# Mutating a minibinder against a Fusobacterium phosphoesterase

The target is a phosphoesterase from Fusobacterium, or possibly one domain of it. Its site is a mostly helical surface where aromatic side chains lie beside acidic ones.

Target sequence: MKILVISDVHGCFERLYRIIKMENPEMVLFSGDGYEDVVDMEYAFPEIKFICARGNCDYNSSFKDEEFVEIDNRKFFITHGHIYGVKRNYFQIEVRAKEIGADLVIFGHTHSPYLREKEEVVYFNPGAVLCGSYGVITINEDKNIKLIHKEVK

The starting minibinder, 81 residues long: RLVVRRADPRYFARYGLIERGDGNTERYLLAVRRADPDGRGPSSAPPFVYLVTVRDGRISAERISGTDDDAALRAVELTVQ

Co-folded model of the target and the binder:
């Protein structure tokens, strides 16, 4: 299973389209700031499953501040992170992750790629599509998970 | 290169180059959205998404998303410069 992880698109919808075409994922996790861009992608790729969280710039968005999905017995928590002050530190998002029993936290807002495991929780920020950054999560048949950061021009 | 002009104020459009192909072939993504009732910007209504191919100065548009609503494509003028 290939999962595309994106955040902070900020109007770069054609770059997002190219990333989706190139990666050909089964699922897209979107952690905010690009509501209109992602809606365009949902309509362009109706076969792909999108799980979308609302960012601080997503005005009039129908997306929720927090989204959850379980994949191969792993609980994914998707949130932009602005409501947890991730530009300052990770204390609040770590508290929230433990409260909900998340195995992985997908966030954004900082525009900075980030990958760290702490207290059995993986924290993953794909960076900003605006800056050409995104993430890929692969889960193989043995249920081993791999998280990588990628770049596009 | 493709130029997209707004021909109907009830719609907004945006576009961008997604691929350069063999010879003189270029492909663009075009999204057309109905305007907000206040006219200030695009609404939350479903977009109409098109793949626009420019080949040897000729334009073709393929709708890859949206319902049958000819008004959306007529809301823009597509030219090659």

The binder meets this surface with its strands and loops. Each trial mutates the best design so far, called the reference, and is compared with it. All structures and binding outcomes here are computed, not measured.

## Trial 1: R10->N

R10->N has a neutral influence on predicted binding. Neither arginine nor asparagine makes a lasting target contact from this binder loop, so the lost charge probably matters little. The reference keeps R10.

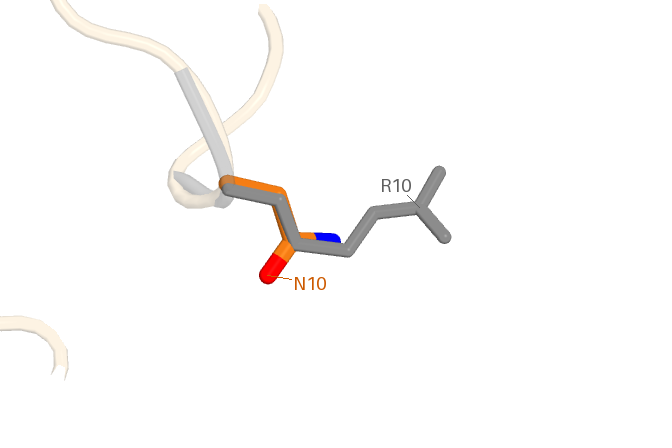
R10->N, with the old side chain gray and the new one orange; target residues, blue in other close-ups, are too distant to draw. Throughout, dashed lines are the polar contacts of just the one model drawn; a bond that most other predictions lack is treated as absent in the text.

## Trial 2: S44->N and L51->V

With S44->N and L51->V together, predicted binding improves. In a binder loop, S44 only grazes target Y35, while the longer asparagine also brushes target N60. On strand 4, V51 lightly touches target Y17, where leucine has no stable contact. These small changes do not reveal which mutation is responsible. Both enter the reference.

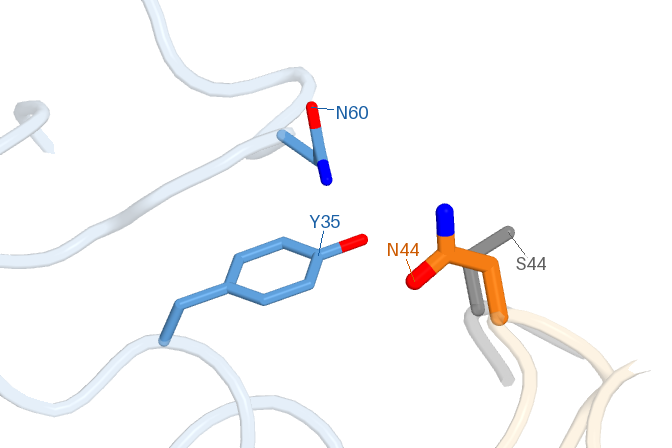
S44->N beside target Y35 and N60.

## Trial 3: L29->F

When you put L29->F into the binder, predicted affinity holds. On strand 3, leucine rests against target F13 and Y17, and phenylalanine also reaches D40 and M41. Binder V49 gains contact with target Y43, but binder I18 loses target R18. The gains and the loss may offset each other, and L29 stays.

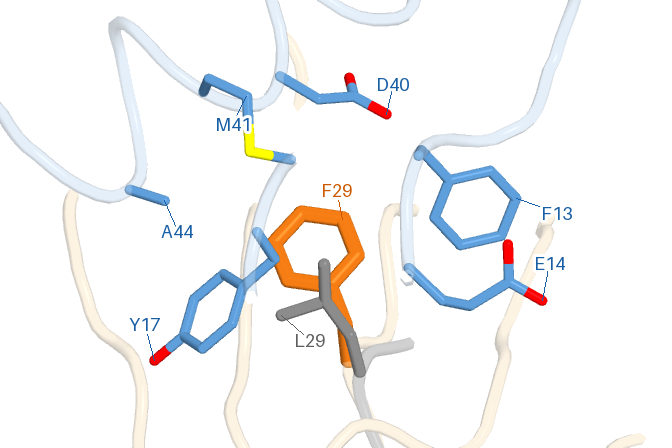
L29->F among target F13, E14, Y17, D40, M41 and A44.

## Trial 4: I64->L

Put simply, I64->L is expected to leave the binder sticking about as tightly as before. Isoleucine in this loop lies against target A44, and leucine adds target Y17. The two similarly sized hydrophobic side chains seem to serve equally well. The reference keeps I64.

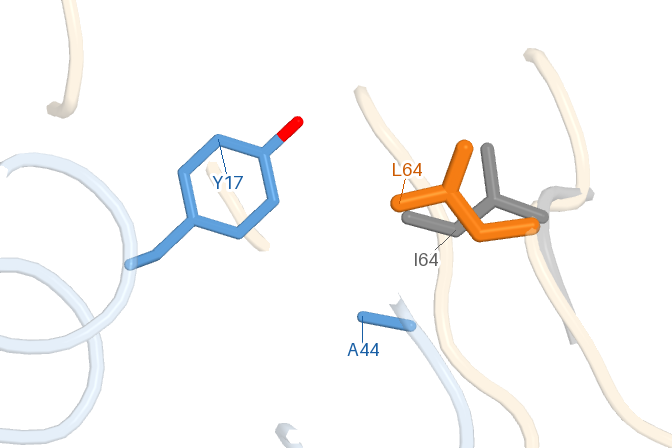
I64->L near target Y17 and A44.

## Trial 5: L17->W

The L17->W variant's modelled binding parallels that of the reference. From strand 2, both leucine and tryptophan merely skim target E14 and R18, so the large ring apparently finds no extra surface to cover. The mutation is set aside.

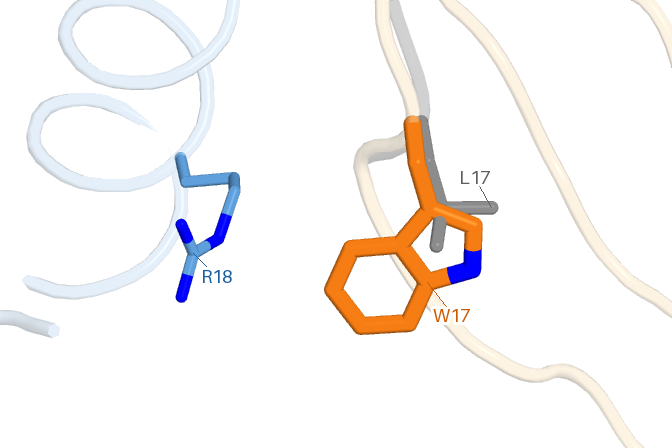
L17->W near target R18.

## Trial 6: R33->N

The R33->N variant is predicted to bind less tightly than the reference. Binder R33, on strand 3, lies against target E36, hydrogen-bonds to its backbone and forms a salt bridge with target D40. Asparagine retains only a faint touch on D40. It probably lacks both the reach and the positive charge that suit this acidic patch, and R33 stays.

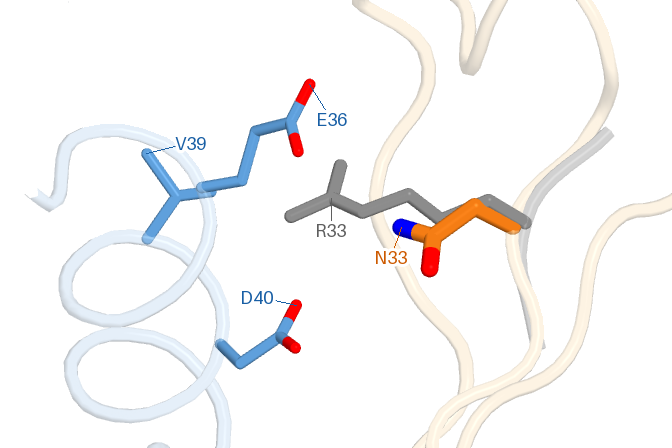
R33->N facing target E36, V39 and D40.

## Trial 7: G16->A and N44->D

Combining G16->A with N44->D strongly disfavors predicted binding. On strand 2, glycine scarcely meets target F13 and E14, whereas alanine presses against both. Meanwhile, binder I18 loses target R18. In the loop, D44 still grazes target Y35 but no longer N60. Crowding by the new methyl group or added negative charge near an acidic surface could be responsible, and this trial cannot separate them. Neither mutation is kept.

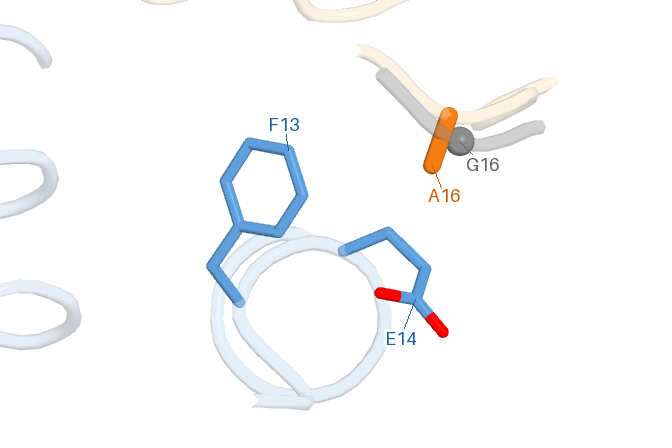
G16->A beside target F13 and E14.

## Trial 8: I18->V

For I18->V, predicted binding deteriorates. Isoleucine on strand 2 spans target E14, Y17 and R18. Valine, one carbon smaller, no longer reaches R18, and binder P47 also loses its contact with target D40. The longer side chain may help seat the binder, and the reference keeps it.

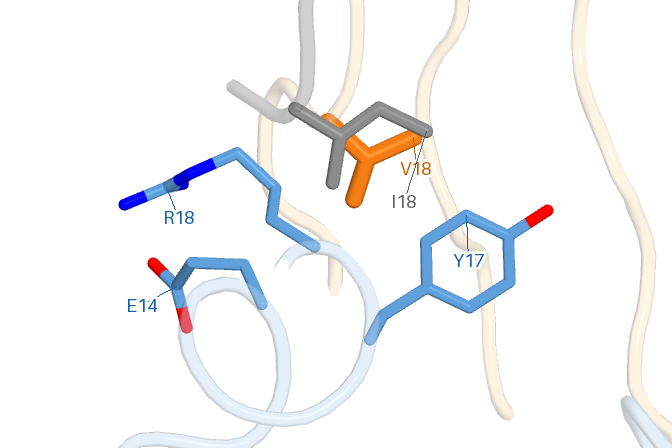
I18->V against target E14, Y17 and R18.

## Trial 9: R33->V and N44->V

When you put R33->V and N44->V into the binder, computed affinity falls. Neither valine holds a target contact, so the interactions of binder R33 with target E36 and D40 vanish, as do the light touches of binder N44 on target Y35 and N60. Trial 6 makes the missing arginine a plausible cause, although neither valine is tested alone. Both are discarded.

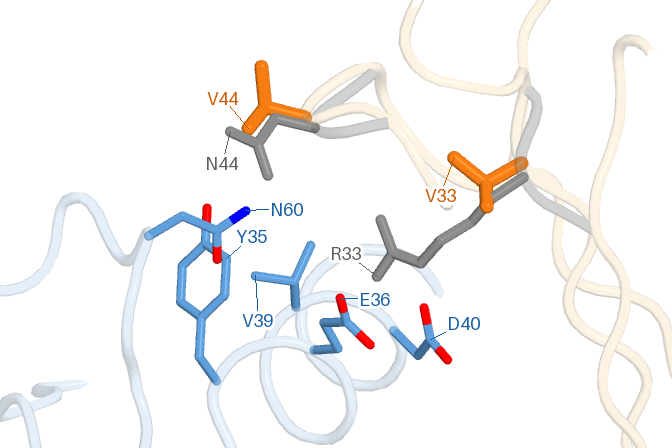
R33->V and N44->V with target Y35, E36, V39, D40 and N60.

## Trial 10: R14->Y

R14->Y is predicted to make the binder stick far less tightly. Arginine on strand 2 leans on target F13 and forms salt bridges with target D37 and D40. The tyrosine variant cannot be placed reliably on the target, so its contacts are unknown. A neutral ring cannot replace those salt bridges, which may explain the large loss. R14 stays.

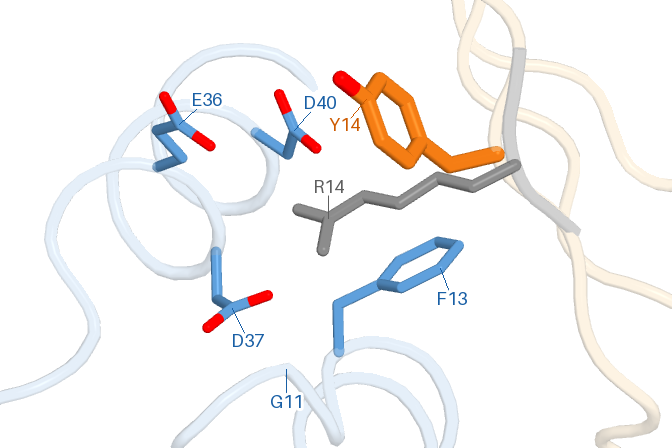
R14->Y with target G11, F13, E36, D37 and D40.

## Trial 11: R33->E

In predicted binding, the R33->E variant greatly underperforms the reference. Glutamate puts a negative charge close to target D40, the arginine's former salt-bridge partner. Attraction presumably becomes repulsion, consistent with a larger penalty than for neutral asparagine. New contacts from binder V49 to target D40 and from binder I64 to target Y17 do not compensate, and the mutation is dropped.

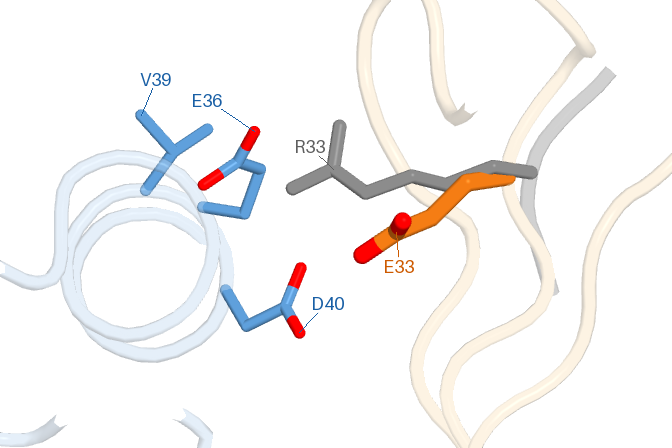
R33->E near target E36, V39 and D40.

## Trial 12: G16->A

The G16->A variant is expected to bind far less tightly than the reference. Alanine again presses on target F13 and E14, and binder I18 now loses both target E14 and R18. This mutation is therefore enough to cause a large loss without N44->D. Glycine, having no side chain, probably lets strand 2 sit close to the target helix, and it is retained.

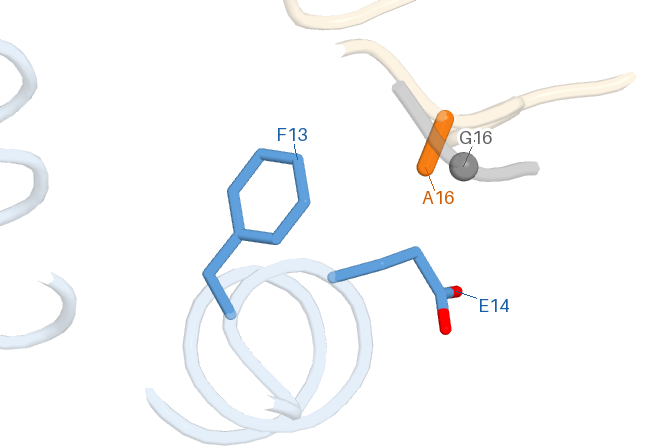
G16->A against target F13 and E14.

## Trial 13: R33->W

R33->W strongly disfavors modelled binding. Tryptophan covers target E36, V39 and D40 and hydrogen-bonds to D40. However, the salt bridge and the bond to the E36 backbone are gone, and binder P47 loses target D40. Taken together, the replacements at binder position 33 suggest that bulk cannot stand in for a long, positively charged side chain. R33 remains.

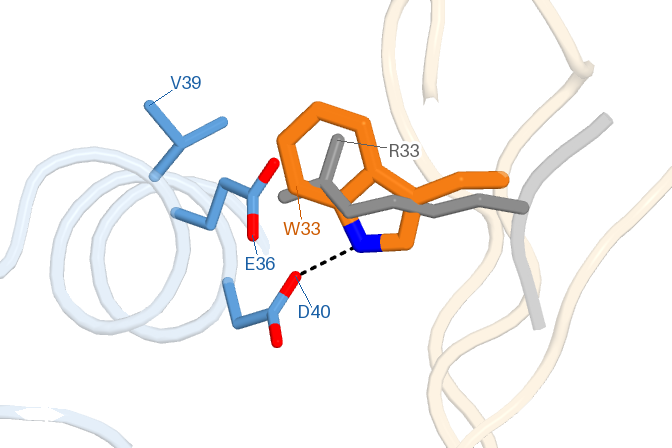
R33->W beside target E36, V39 and D40.

## Trial 14: L17->Y

With L17->Y, predicted binding holds steady. The binder's new tyrosine only skims target E14 and R18, as leucine and tryptophan do. Binder L29 gains target E14 and binder I64 gains target Y17, without evident benefit. Binder position 17 looks peripheral, and it remains leucine.

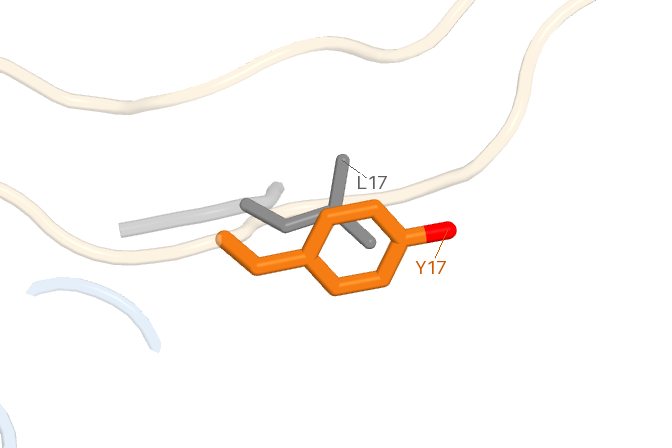
L17->Y, with no target residue near enough to draw.

## Trial 15: G66->T

When you put G66->T into the binder, predicted affinity rises. Glycine in this loop has no lasting target contact. Threonine rests against target P46, and its backbone hydrogen-bonds to the backbone of target Y43. Binder V49 also gains target D40, and binder I64 gains target Y17. Because the hydrogen bond uses only main-chain atoms, threonine may help partly by restricting a flexible loop to a suitable shape. T66 joins the reference.

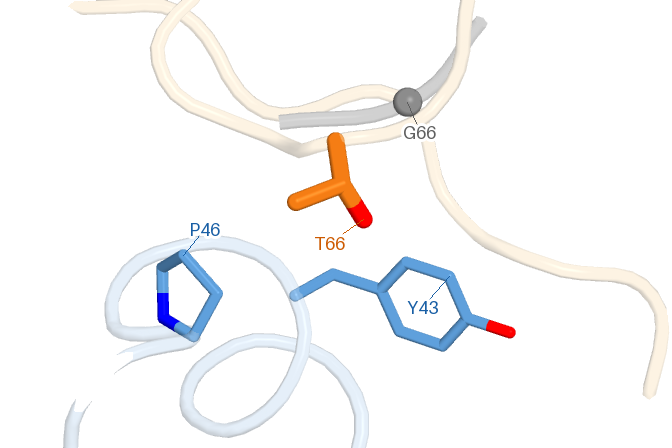
G66->T near target Y43 and P46, with the old binder overlaid on the new pose.

## Trial 16: I64->E

Put simply, I64->E is predicted to make the binder stick less tightly. Isoleucine in the reference now nestles against target Y17 and A44. Glutamate keeps the A44 contact but trades packing on Y17 for a hydrogen bond. That bond probably does not repay the cost of partly burying a charge, a cost that the tolerated leucine avoids. I64 stays.

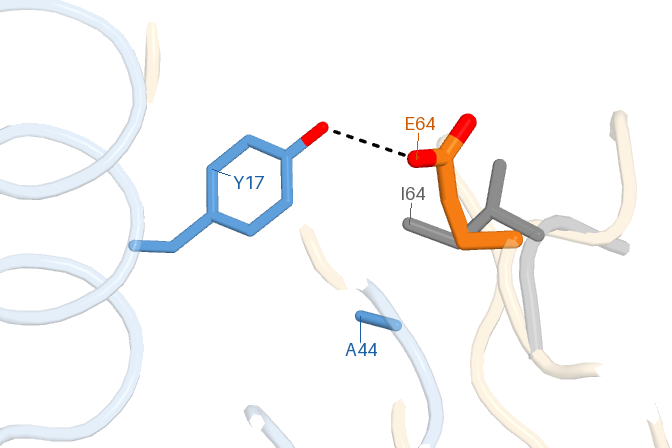
I64->E beside target Y17 and A44.

## Trial 17: A31->S

The A31->S variant outperforms the reference in computed binding. On strand 3, alanine sits against target F13. Serine preserves that contact and adds a hydrogen bond to target D40, which binder R14 and R33 already engage. The hydroxyl likely extends this polar network while adding little bulk. S31 is carried forward.

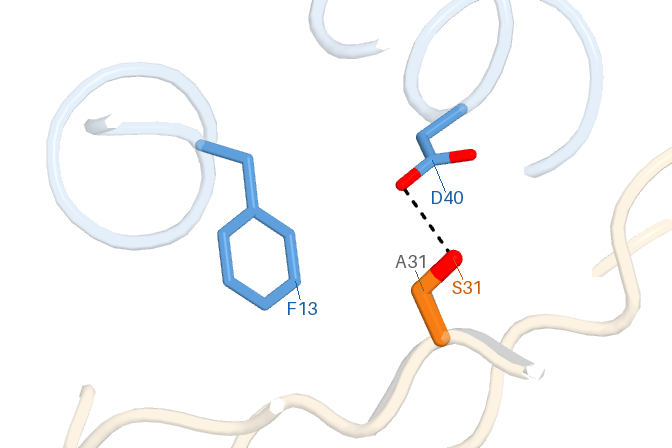
A31->S with target F13 and D40.

## The resulting design

The best design overall carries A31->S, S44->N, L51->V and G66->T. It is predicted to bind far better than the start, and its interface is modelled with confidence. In this complex, binder N44 hydrogen-bonds to the backbone of target N60.

Final sequence: RLVVRRADPRYFARYGLIERGDGNTERYLLSVRRADPDGRGPSNAPPFVYVVTVRDGRISAERISTTDDDAALRAVELTVQ

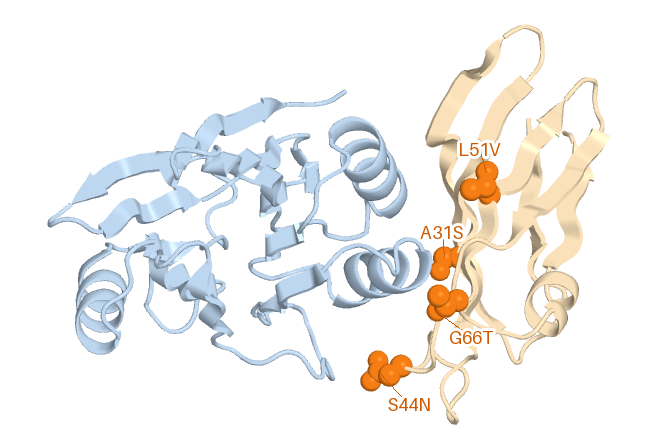
The whole final complex, with the target pale blue, the binder pale orange and side chains that differ from the start as orange spheres.

## What this target wants from a binder

At the acidic patch of target E36, D37 and D40, the predictions favor arginines at binder positions 14 and 33, with a small hydrogen-bond donor, serine, at 31. Around target F13, Y17 and A44, they favor hydrophobic binder side chains: isoleucine at 18, leucine or phenylalanine at 29, and isoleucine or leucine at 64. Binder position 16 appears to need the close approach that glycine allows.

In the binder's loops, P46, P47 and S65 lie against target Y43, and the predictions favor threonine at 66, which adds a backbone hydrogen bond there. Binder N44 and V51 are favored as a pair, with their separate contributions unresolved.

The predictions argue against replacing either interface arginine, placing an acidic residue at binder position 33 or 64, enlarging G16 or shortening I18. The mutations tried at binder positions 10 and 17 make little difference. Extra contact alone is a poor guide, since the favored mutations add interactions while leaving the existing salt bridges and close packing intact.